User: The target is the type VI secretion system-associated protein TagF, from Neisseriaceae.

Target sequence: MLKQNEVYFFGKLNQSRDFIFSENLQTHDKIFWDNWFNRCSDQNKLISFTRKKYSPLQIWLFCIKLPDDLIYTGMAAGSSDRIGRKYPFVLFYKLSSIPESLDSLFFLLKKKNSFREILKEGECCIEDFYSSDTTENSILSESFHNFLSDSDGIGSFWQEIGSGYHIKHEGLPSCSLFNKLFGL

Starting minibinder sequence: MKFTKEERTALFQFVYAIGGDISGMSKEEQDKYMKKVIKENAKLFKEMMKAKNPEEKKLVKSIMKKVKQ

The two are predicted to dock like this:
């Protein structure tokens, strides 16, 4: 039985004029995501024709290894607010072990349609992500297990939902990674 | 004094936010570097960590105390 994990979210959704974030989001976690997304966005206040546009349906399942055995797992996508300002949306767990991280990734795969609904409707159906139940039908890519088991340092692994495409990234998230994921 | 796990998380996320990088450093090197960064940027750190609840206020106070020791 999967233990209940506290879920967090941050970013922009199409029905809100401002940032959307979970009430439980810690300030230092918000700083982590906002620094990466904001620094790497080529979102000046003006739309650029030379900018690569992301697909709203391109959804990433991820894990990020940080110092002191901290692991973020979650789902992320390029997004925008109600007035079209582009900025990603991320939903994630904060975990400290590989077994917990794998369990959360299995659970997230089963909830991929709930995440799509969040992006489509512009509201967060967060309740769907509090569930502690696990079905044995979910199959997680062996690549996530290998990444979590083999990598000792800071890095991340990202898999596009609905395809076999994945990205392994060494170090803290970079603008190169941001462009590959969101093309904003 | 040693930083707690949560304190270290807040520290490296702040360091990352201002353009620092602790990759490739030992834990001891990380702590020395992060202490230096906080000392040099104490006002900005407190501003960015502008705490809204008692738990976050405690976290910032504890970090600042340990940085000054």
């Amino acid at each position: 039985m999967l233990k209940q994990n506290e879920v967090y979210f941050f970013g922009k959704l199409n029905q809100s004029r401002d940032f959307i974030f979970s009430e439980n989001l810690q300030t230092h976690d918000k700083i982590f995501w906002d620094n990466w997304f904001n620094r790497c966005s080529d979102q000046n206040k003006l739309i650029s024709f030379t900018r690569k546009k992301y697909s709203p349906l391109q959804i990433w399942l991820f894990c990020i290894k940080l110092p002191d055995d901290l692991i973020y797992t979650g789902m992320a996508a390029g997004s925008s607010d109600r007035i079209g300002r582009k900025y990603p949306f991320v939903l994630f767990y904060k975990l400290s072990s590989i077994p917990e991280s794998l369990d959360s990734l299995f659970f997230l795969l089963k909830k991929k349609n709930s995440f799509r609904e969040i992006l489509k409707e512009g509201e967060c159906c967060i309740e769907d992500f509090y569930s502690s139940d696990t079905t044995e039908n979910s199959i997680l890519s062996e690549s996530f297990h290998n990444f979590l088991s083999d990598s000792d340092g800071i890095g991340s692994f990202w898999q596009e939902i609905g395809s076999g495409y994945h990205i392994k990234h060494e170090g803290l998230p970079s603008c190169s990674l941001f462009n590959k994921l969101f093309g904003l | 004094m040693k930083f707690t796990k949560e304190e270290r998380t807040a520290l490296f996320q702040f360091v990352y936010a201002i353009g620092g990088d602790i990759s490739g450093m030992s834990k001891e090197e990380q702590d020395k570097y992060m202490k230096k960064v906080i000392k040099e940027n104490a006002k900005l750190f407190k501003e960015m960590m502008k705490a809204k609840n008692p738990e976050e206020k405690k976290l910032v106070k504890s970090i600042m105390k340990k940085v000054k020791q």

Expert: All structures and binding effects discussed here are predicted by computation, and none is measured in a laboratory.

User: What happens with F12A, in the binder's first helix?

Expert: F12A brings a large predicted loss against the starting design. The binder's F12 rests against L66 and P67 of the target, and with alanine there the model finds no reliable binding arrangement. A methyl group probably cannot cover the nonpolar surface that the ring covers. The starting design remains the current lead.

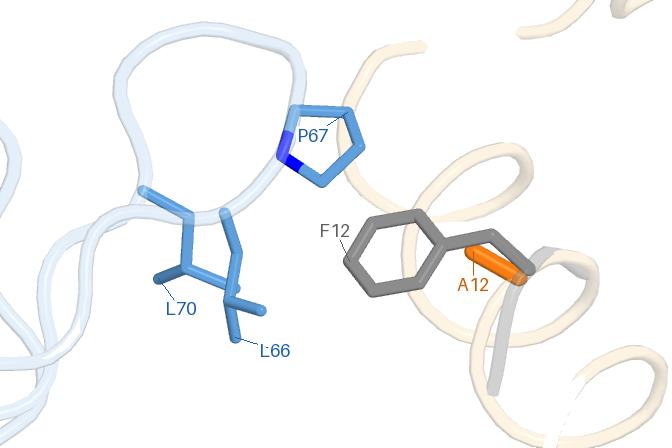
F12A is laid onto the earlier design's pose near target L66, P67 and L70, with the old side chain in gray, the new one in orange and target residues in blue. These views use one predicted model apiece and draw its polar contacts as dashes; only those that persist from model to model count as bonds in the text.

User: How does R8Q, on the same helix, compare?

Expert: It is predicted to weaken binding sharply and is dropped. The binder's R8 lies against target D68 and forms a salt bridge with it, whereas the glutamine candidate cannot be placed with confidence. Glutamine can make hydrogen bonds, but it is shorter and neutral, so the missing charge pairing is a likely cause.

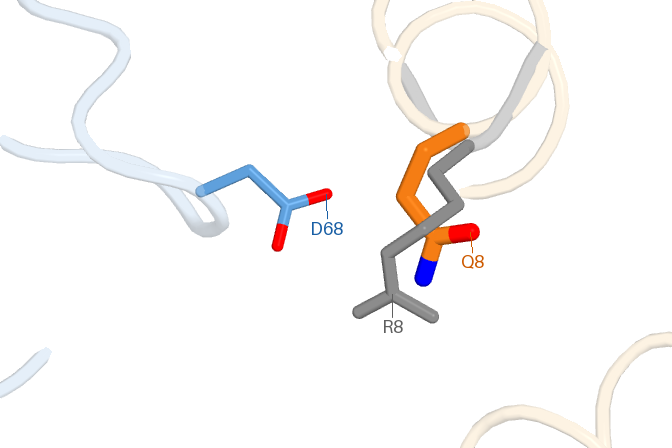
R8Q is overlaid on the earlier design's pose beside target D68.

User: What about Y16G, further along that helix?

Expert: Predicted affinity decreases greatly, so the current lead stays. The binder's Y16 contacts target F32 and L172 and hydrogen-bonds to the backbone of P173. With glycine, no dependable complex emerges. The substitution removes the entire side chain and may also loosen the helix, since glycine makes a backbone more flexible.

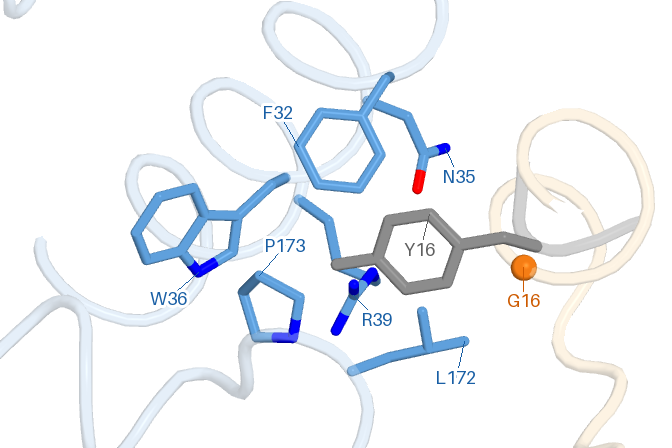
Y16G is shown with target F32, N35, W36, R39, L172 and P173.

User: And methionine at position 12, F12M?

Expert: This candidate underperforms the current lead in silico by a wide margin. Methionine is hydrophobic and fairly large, yet replacing the ring that sits on target L66 and P67 leaves the binder's placement uncertain. Taken with the alanine result, this suggests that the site favors a flat, rigid side chain over a small or flexible one. F12 is kept.

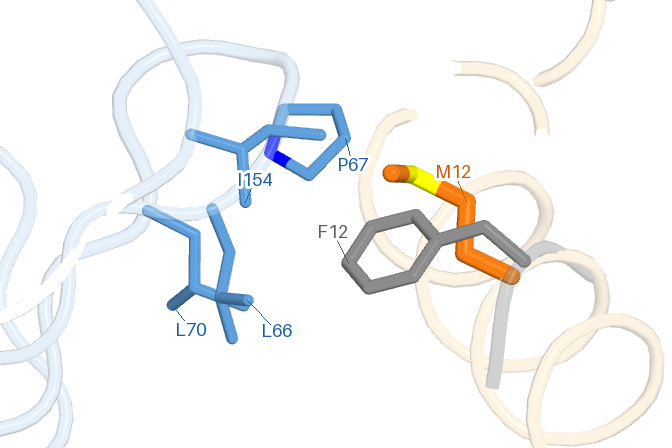
F12M is superimposed on the earlier design's pose, with target L66, P67, L70 and I154.

User: What does A10Q do in the first helix?

Expert: It is predicted to destabilize the complex severely and is set aside. The binder's A10 sits against target H28, and the glutamine version has no trustworthy docked structure. Alanine lets a helix approach its partner closely, so a longer, polar side chain may simply lack room here.

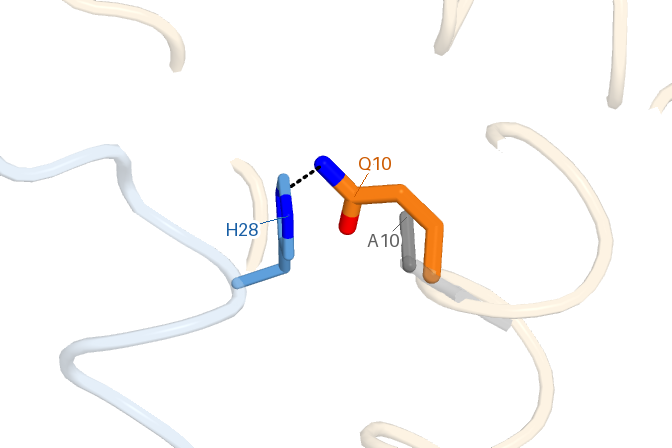
A10Q appears next to target H28.

User: How does Y16L fare?

Expert: The result is a large predicted loss, and tyrosine stays. Leucine suits a helix and is hydrophobic, but the model cannot settle on a bound position for this candidate. It has neither the broad ring that meets target F32 and L172 nor the hydroxyl for bonding to P173. Glycine lacks both as well, so these results cannot tell us which matters more.

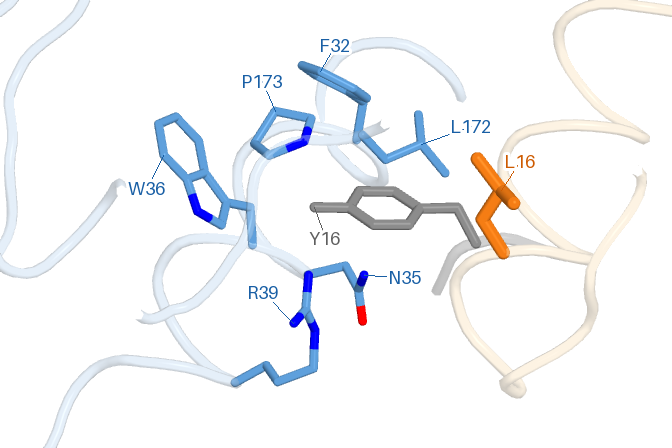
Y16L is drawn among target F32, N35, W36, R39, L172 and P173.

User: What is the effect of A17L, one residue along?

Expert: A17L is predicted to weaken binding substantially, leaving the current lead unchanged. The binder's A17 nestles against target N35, while the leucine candidate gives no convincing complex. As at position 10, this may be a tight spot, where a branched hydrophobic group would crowd the polar target residue.

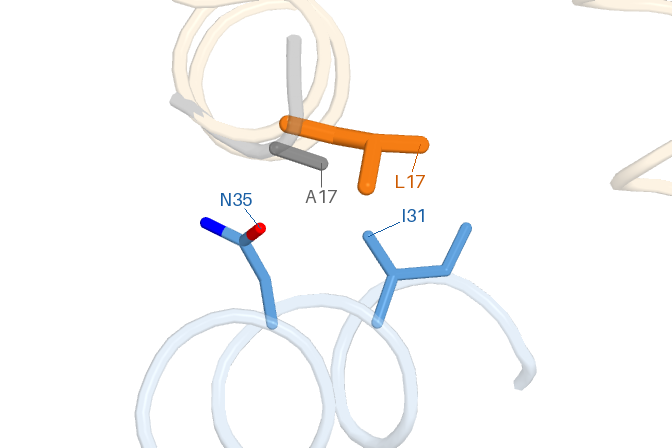
A17L is shown alongside target I31 and N35.

User: In the second helix, what comes of M48Y?

Expert: Predicted affinity decreases steeply, and the substitution is discarded. The binder's M48 leans on target I31, and tyrosine leaves the binding geometry unresolved. Methionine can bend to fit a branched neighbor, which a rigid ring with a polar tip may be unable to do.

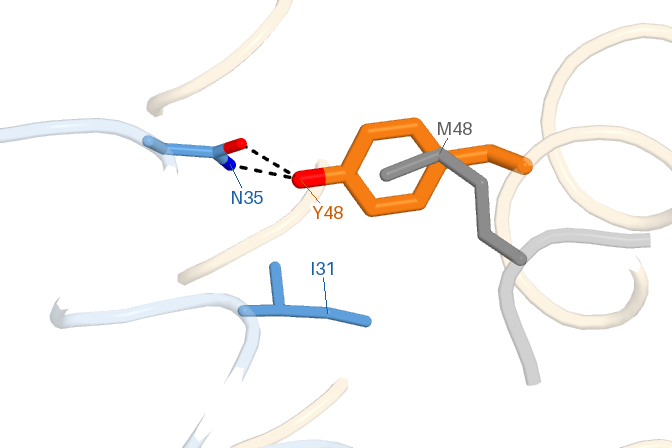
M48Y is pictured with target I31 and N35.

User: What does the model make of R8A?

Expert: It gives another large predicted loss, so R8 stays. Alanine has neither the charge for the salt bridge with target D68 nor the length to lie along it, and no reliable arrangement is found. Because alanine favors helices, the lost interaction is a likelier explanation than a disturbed fold.

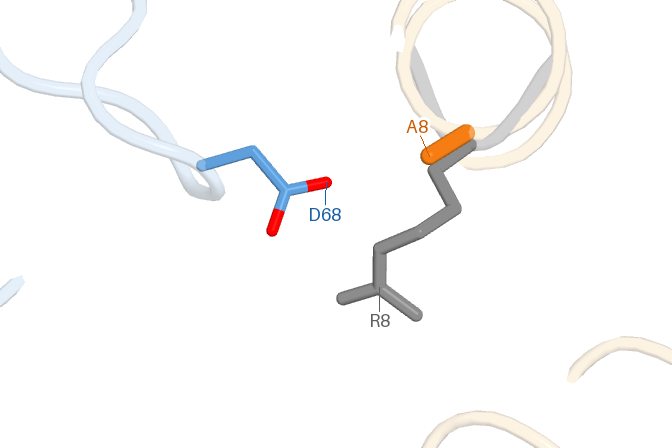
R8A is laid onto the earlier design's pose near target D68.

User: And histidine there, R8H?

Expert: R8H also underperforms the current lead in silico, clearly though less severely, and is not kept. Its placement on the target is again uncertain. Histidine is shorter than arginine and mostly uncharged at neutral pH, so it is probably a poor partner for target D68. The contacts do not explain why it costs less than glutamine or alanine.

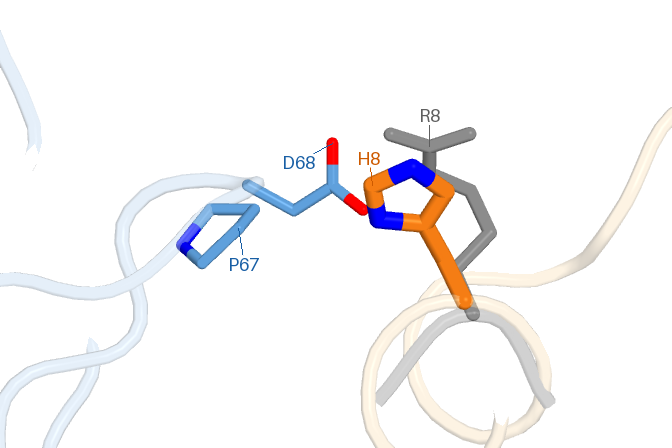
R8H is displayed with target P67 and D68.

User: What happens with E56S, in the third helix?

Expert: It is predicted to destabilize the complex, a plain loss that leaves E56 in place. That glutamate hydrogen-bonds to both the backbone and the side chain of target T27. With serine, the model is unsure how the binder sits. Serine can form hydrogen bonds too, but it may be too short to span the gap.

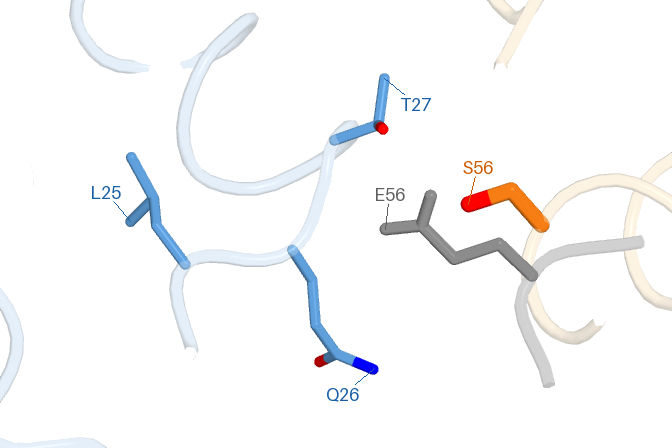
E56S is shown near target L25, Q26 and T27.

User: Back in the first helix, what does Q13F do?

Expert: Q13F delivers a large predicted gain and becomes the current lead. The binder's Q13 touches target H28 and F32 and hydrogen-bonds to Y72 and to the side chain and backbone of D29. Phenylalanine gives up those bonds but fits against all of these residues and also reaches L66.

Elsewhere, binder F12 picks up contact with target I154, while binder K5 loses its hydrogen bond to the backbone of target D68. The site around position 13 is rich in rings and nonpolar surface, so filling it with an aromatic group appears to be worth more than the polar bonds it replaces.

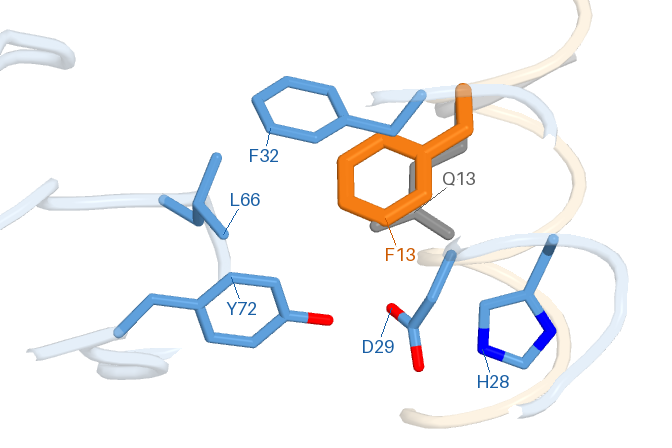
Q13F is surrounded by target H28, D29, F32, L66 and Y72.

User: With F13 in place, how does T9S fare in that helix?

Expert: It is predicted to weaken binding greatly relative to the current lead, and is dropped. The binder's T9 only grazes target H28 and L70, yet serine leaves no credible bound structure. Losing a methyl group may thin an already sparse contact, although such light contact does not account for the size of the loss.

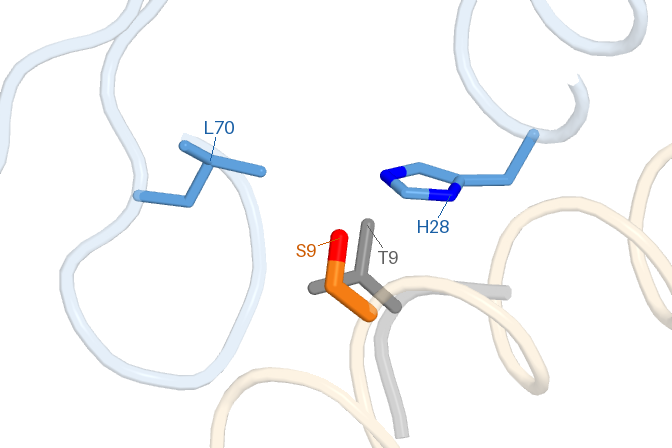
T9S is drawn beside target H28 and L70.

User: What about R8S on this background?

Expert: Predicted affinity decreases markedly, so arginine is retained. Where the binder's R8 lies along target D68 and pairs with its charge, serine makes only glancing contact and the salt bridge is gone. This supports the reading that position 8 needs reach and positive charge, even with F13 present.

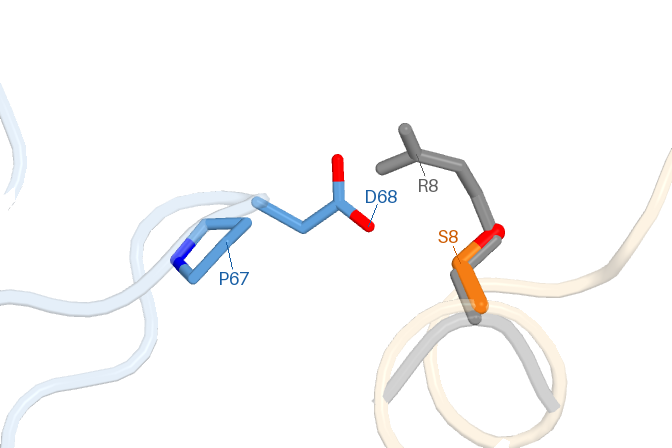
R8S appears with target P67 and D68.

User: How does T9I compare?

Expert: It clearly outperforms the current lead in silico and takes its place, carrying F13 along. Threonine only brushes target H28 and L70, whereas isoleucine packs against both and against P67. Binder S23 also gains contact with target I154. Isoleucine keeps threonine's branched shape but is larger and wholly nonpolar. The order of serine, threonine and isoleucine suggests that this position rewards hydrophobic bulk.

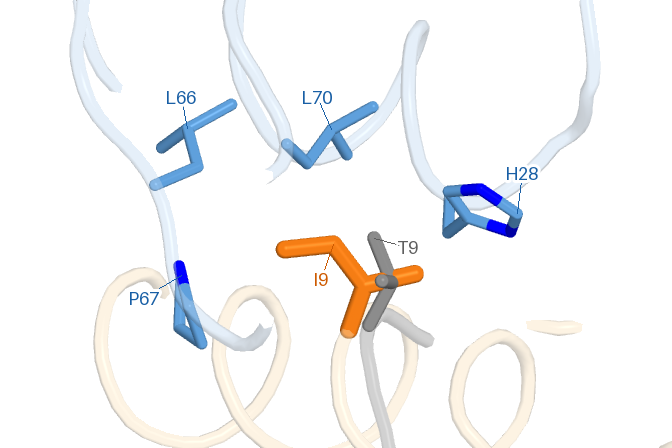
T9I is shown with target H28, L66, P67 and L70.

User: What follows from F13N?

Expert: A large predicted loss follows, and F13 stays. The binder's ring fills the space among target H28, D29, F32, L66 and Y72, while the asparagine candidate cannot be docked with any certainty. A short, polar amide probably leaves much of that space empty, consistent with phenylalanine's advantage over glutamine.

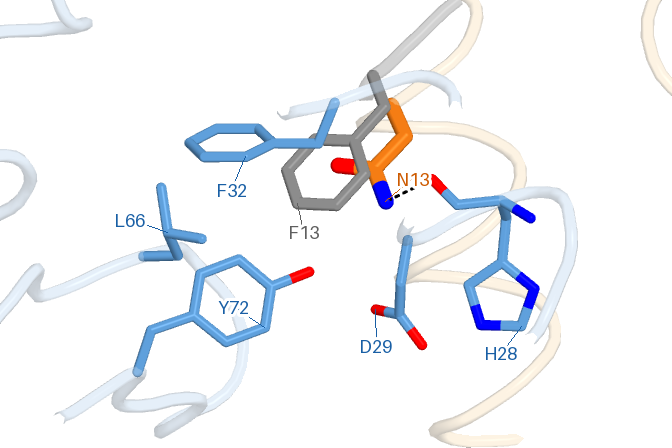
F13N is pictured among target H28, D29, F32, L66 and Y72.

User: And R8Q, now that the binder carries I9 and F13?

Expert: Once more it is predicted to destabilize the complex heavily, and the current lead holds. Replacing the arginine that pairs with target D68 again leaves the binding mode undetermined. The improved hydrophobic packing nearby does not seem to compensate for losing the salt bridge.

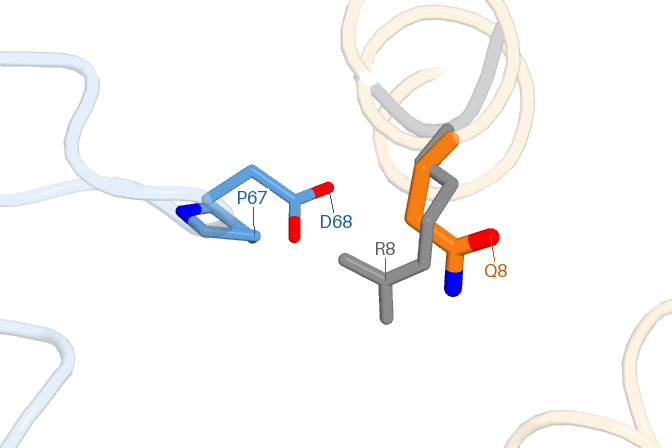
R8Q is displayed next to target P67 and D68.

User: What does Y16W do?

Expert: It is predicted to strengthen binding, a clear gain that makes this candidate the current lead. In the preceding lead, binder Y16 contacts target F32, W36, L172 and P173 and hydrogen-bonds to the P173 backbone. Tryptophan keeps the same packing partners without that bond. Given the glycine and leucine results, a broad aromatic surface seems to matter more here than the hydroxyl.

Other contacts shift too. Binder E6 gains contact with target H28, binder I9 loses its packing against target H28 and P67, and the backbone of binder A17 loses a hydrogen bond to target N35. The gain may therefore reflect a small repositioning as well as the larger ring.

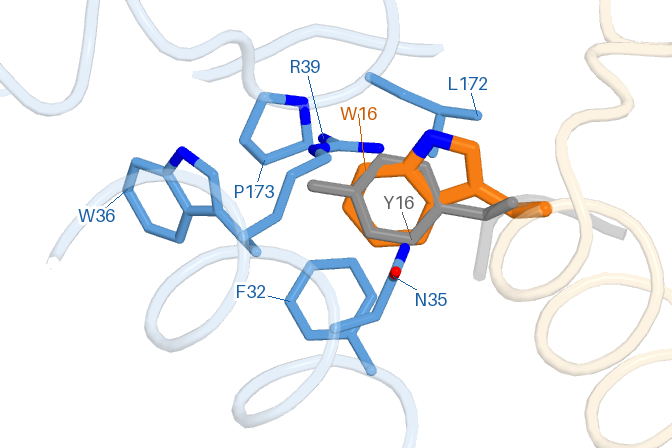
Y16W is shown amid target F32, N35, W36, R39, L172 and P173.

User: Which design is best overall?

Expert: The one combining Q13F, T9I and Y16W, which far outperforms the starting design in silico and has a confidently modelled interface.

Final sequence: MKFTKEERIALFFFVWAIGGDISGMSKEEQDKYMKKVIKENAKLFKEMMKAKNPEEKKLVKSIMKKVKQ

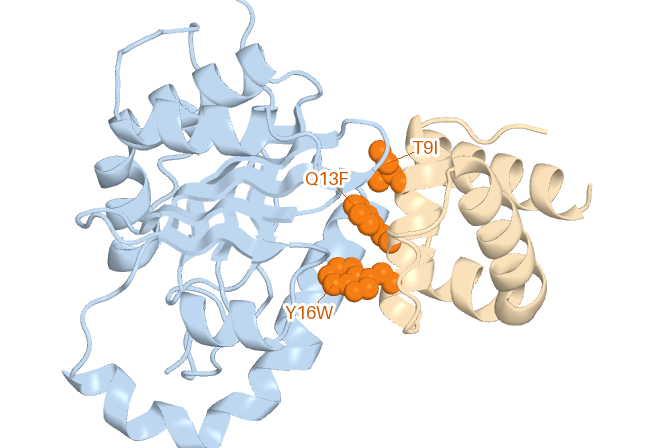
The whole final complex is shown with the target in pale blue, the binder in pale orange and the side chains that differ from the start as orange spheres.

User: What does this target want from a binder?

Expert: The predictions favor a helix with an aromatic face. In the final model, binder F12 meets target P67, I154 and L172, binder F13 meets target H28, F32 and L66, and binder W16 covers target F32, W36, L172 and P173. Next to them, position 9 does best with a branched hydrophobic side chain against target L70.

Around this core, the predictions favor arginine at binder position 8 for the salt bridge with target D68, which binder K27 also pairs with in the final model. They favor keeping the flexible binder M48 against target I31 and the long binder E56 bonded to target T27. Binder positions 10 and 17, facing target H28 and N35, appear to suit alanine, though each has just one alternative for comparison.

The changes to avoid, on these predictions, are non-aromatic replacements at 12, 13 or 16, removing the charge at 8, shortening 9 or 56, and adding bulk at 10, 17 or 48.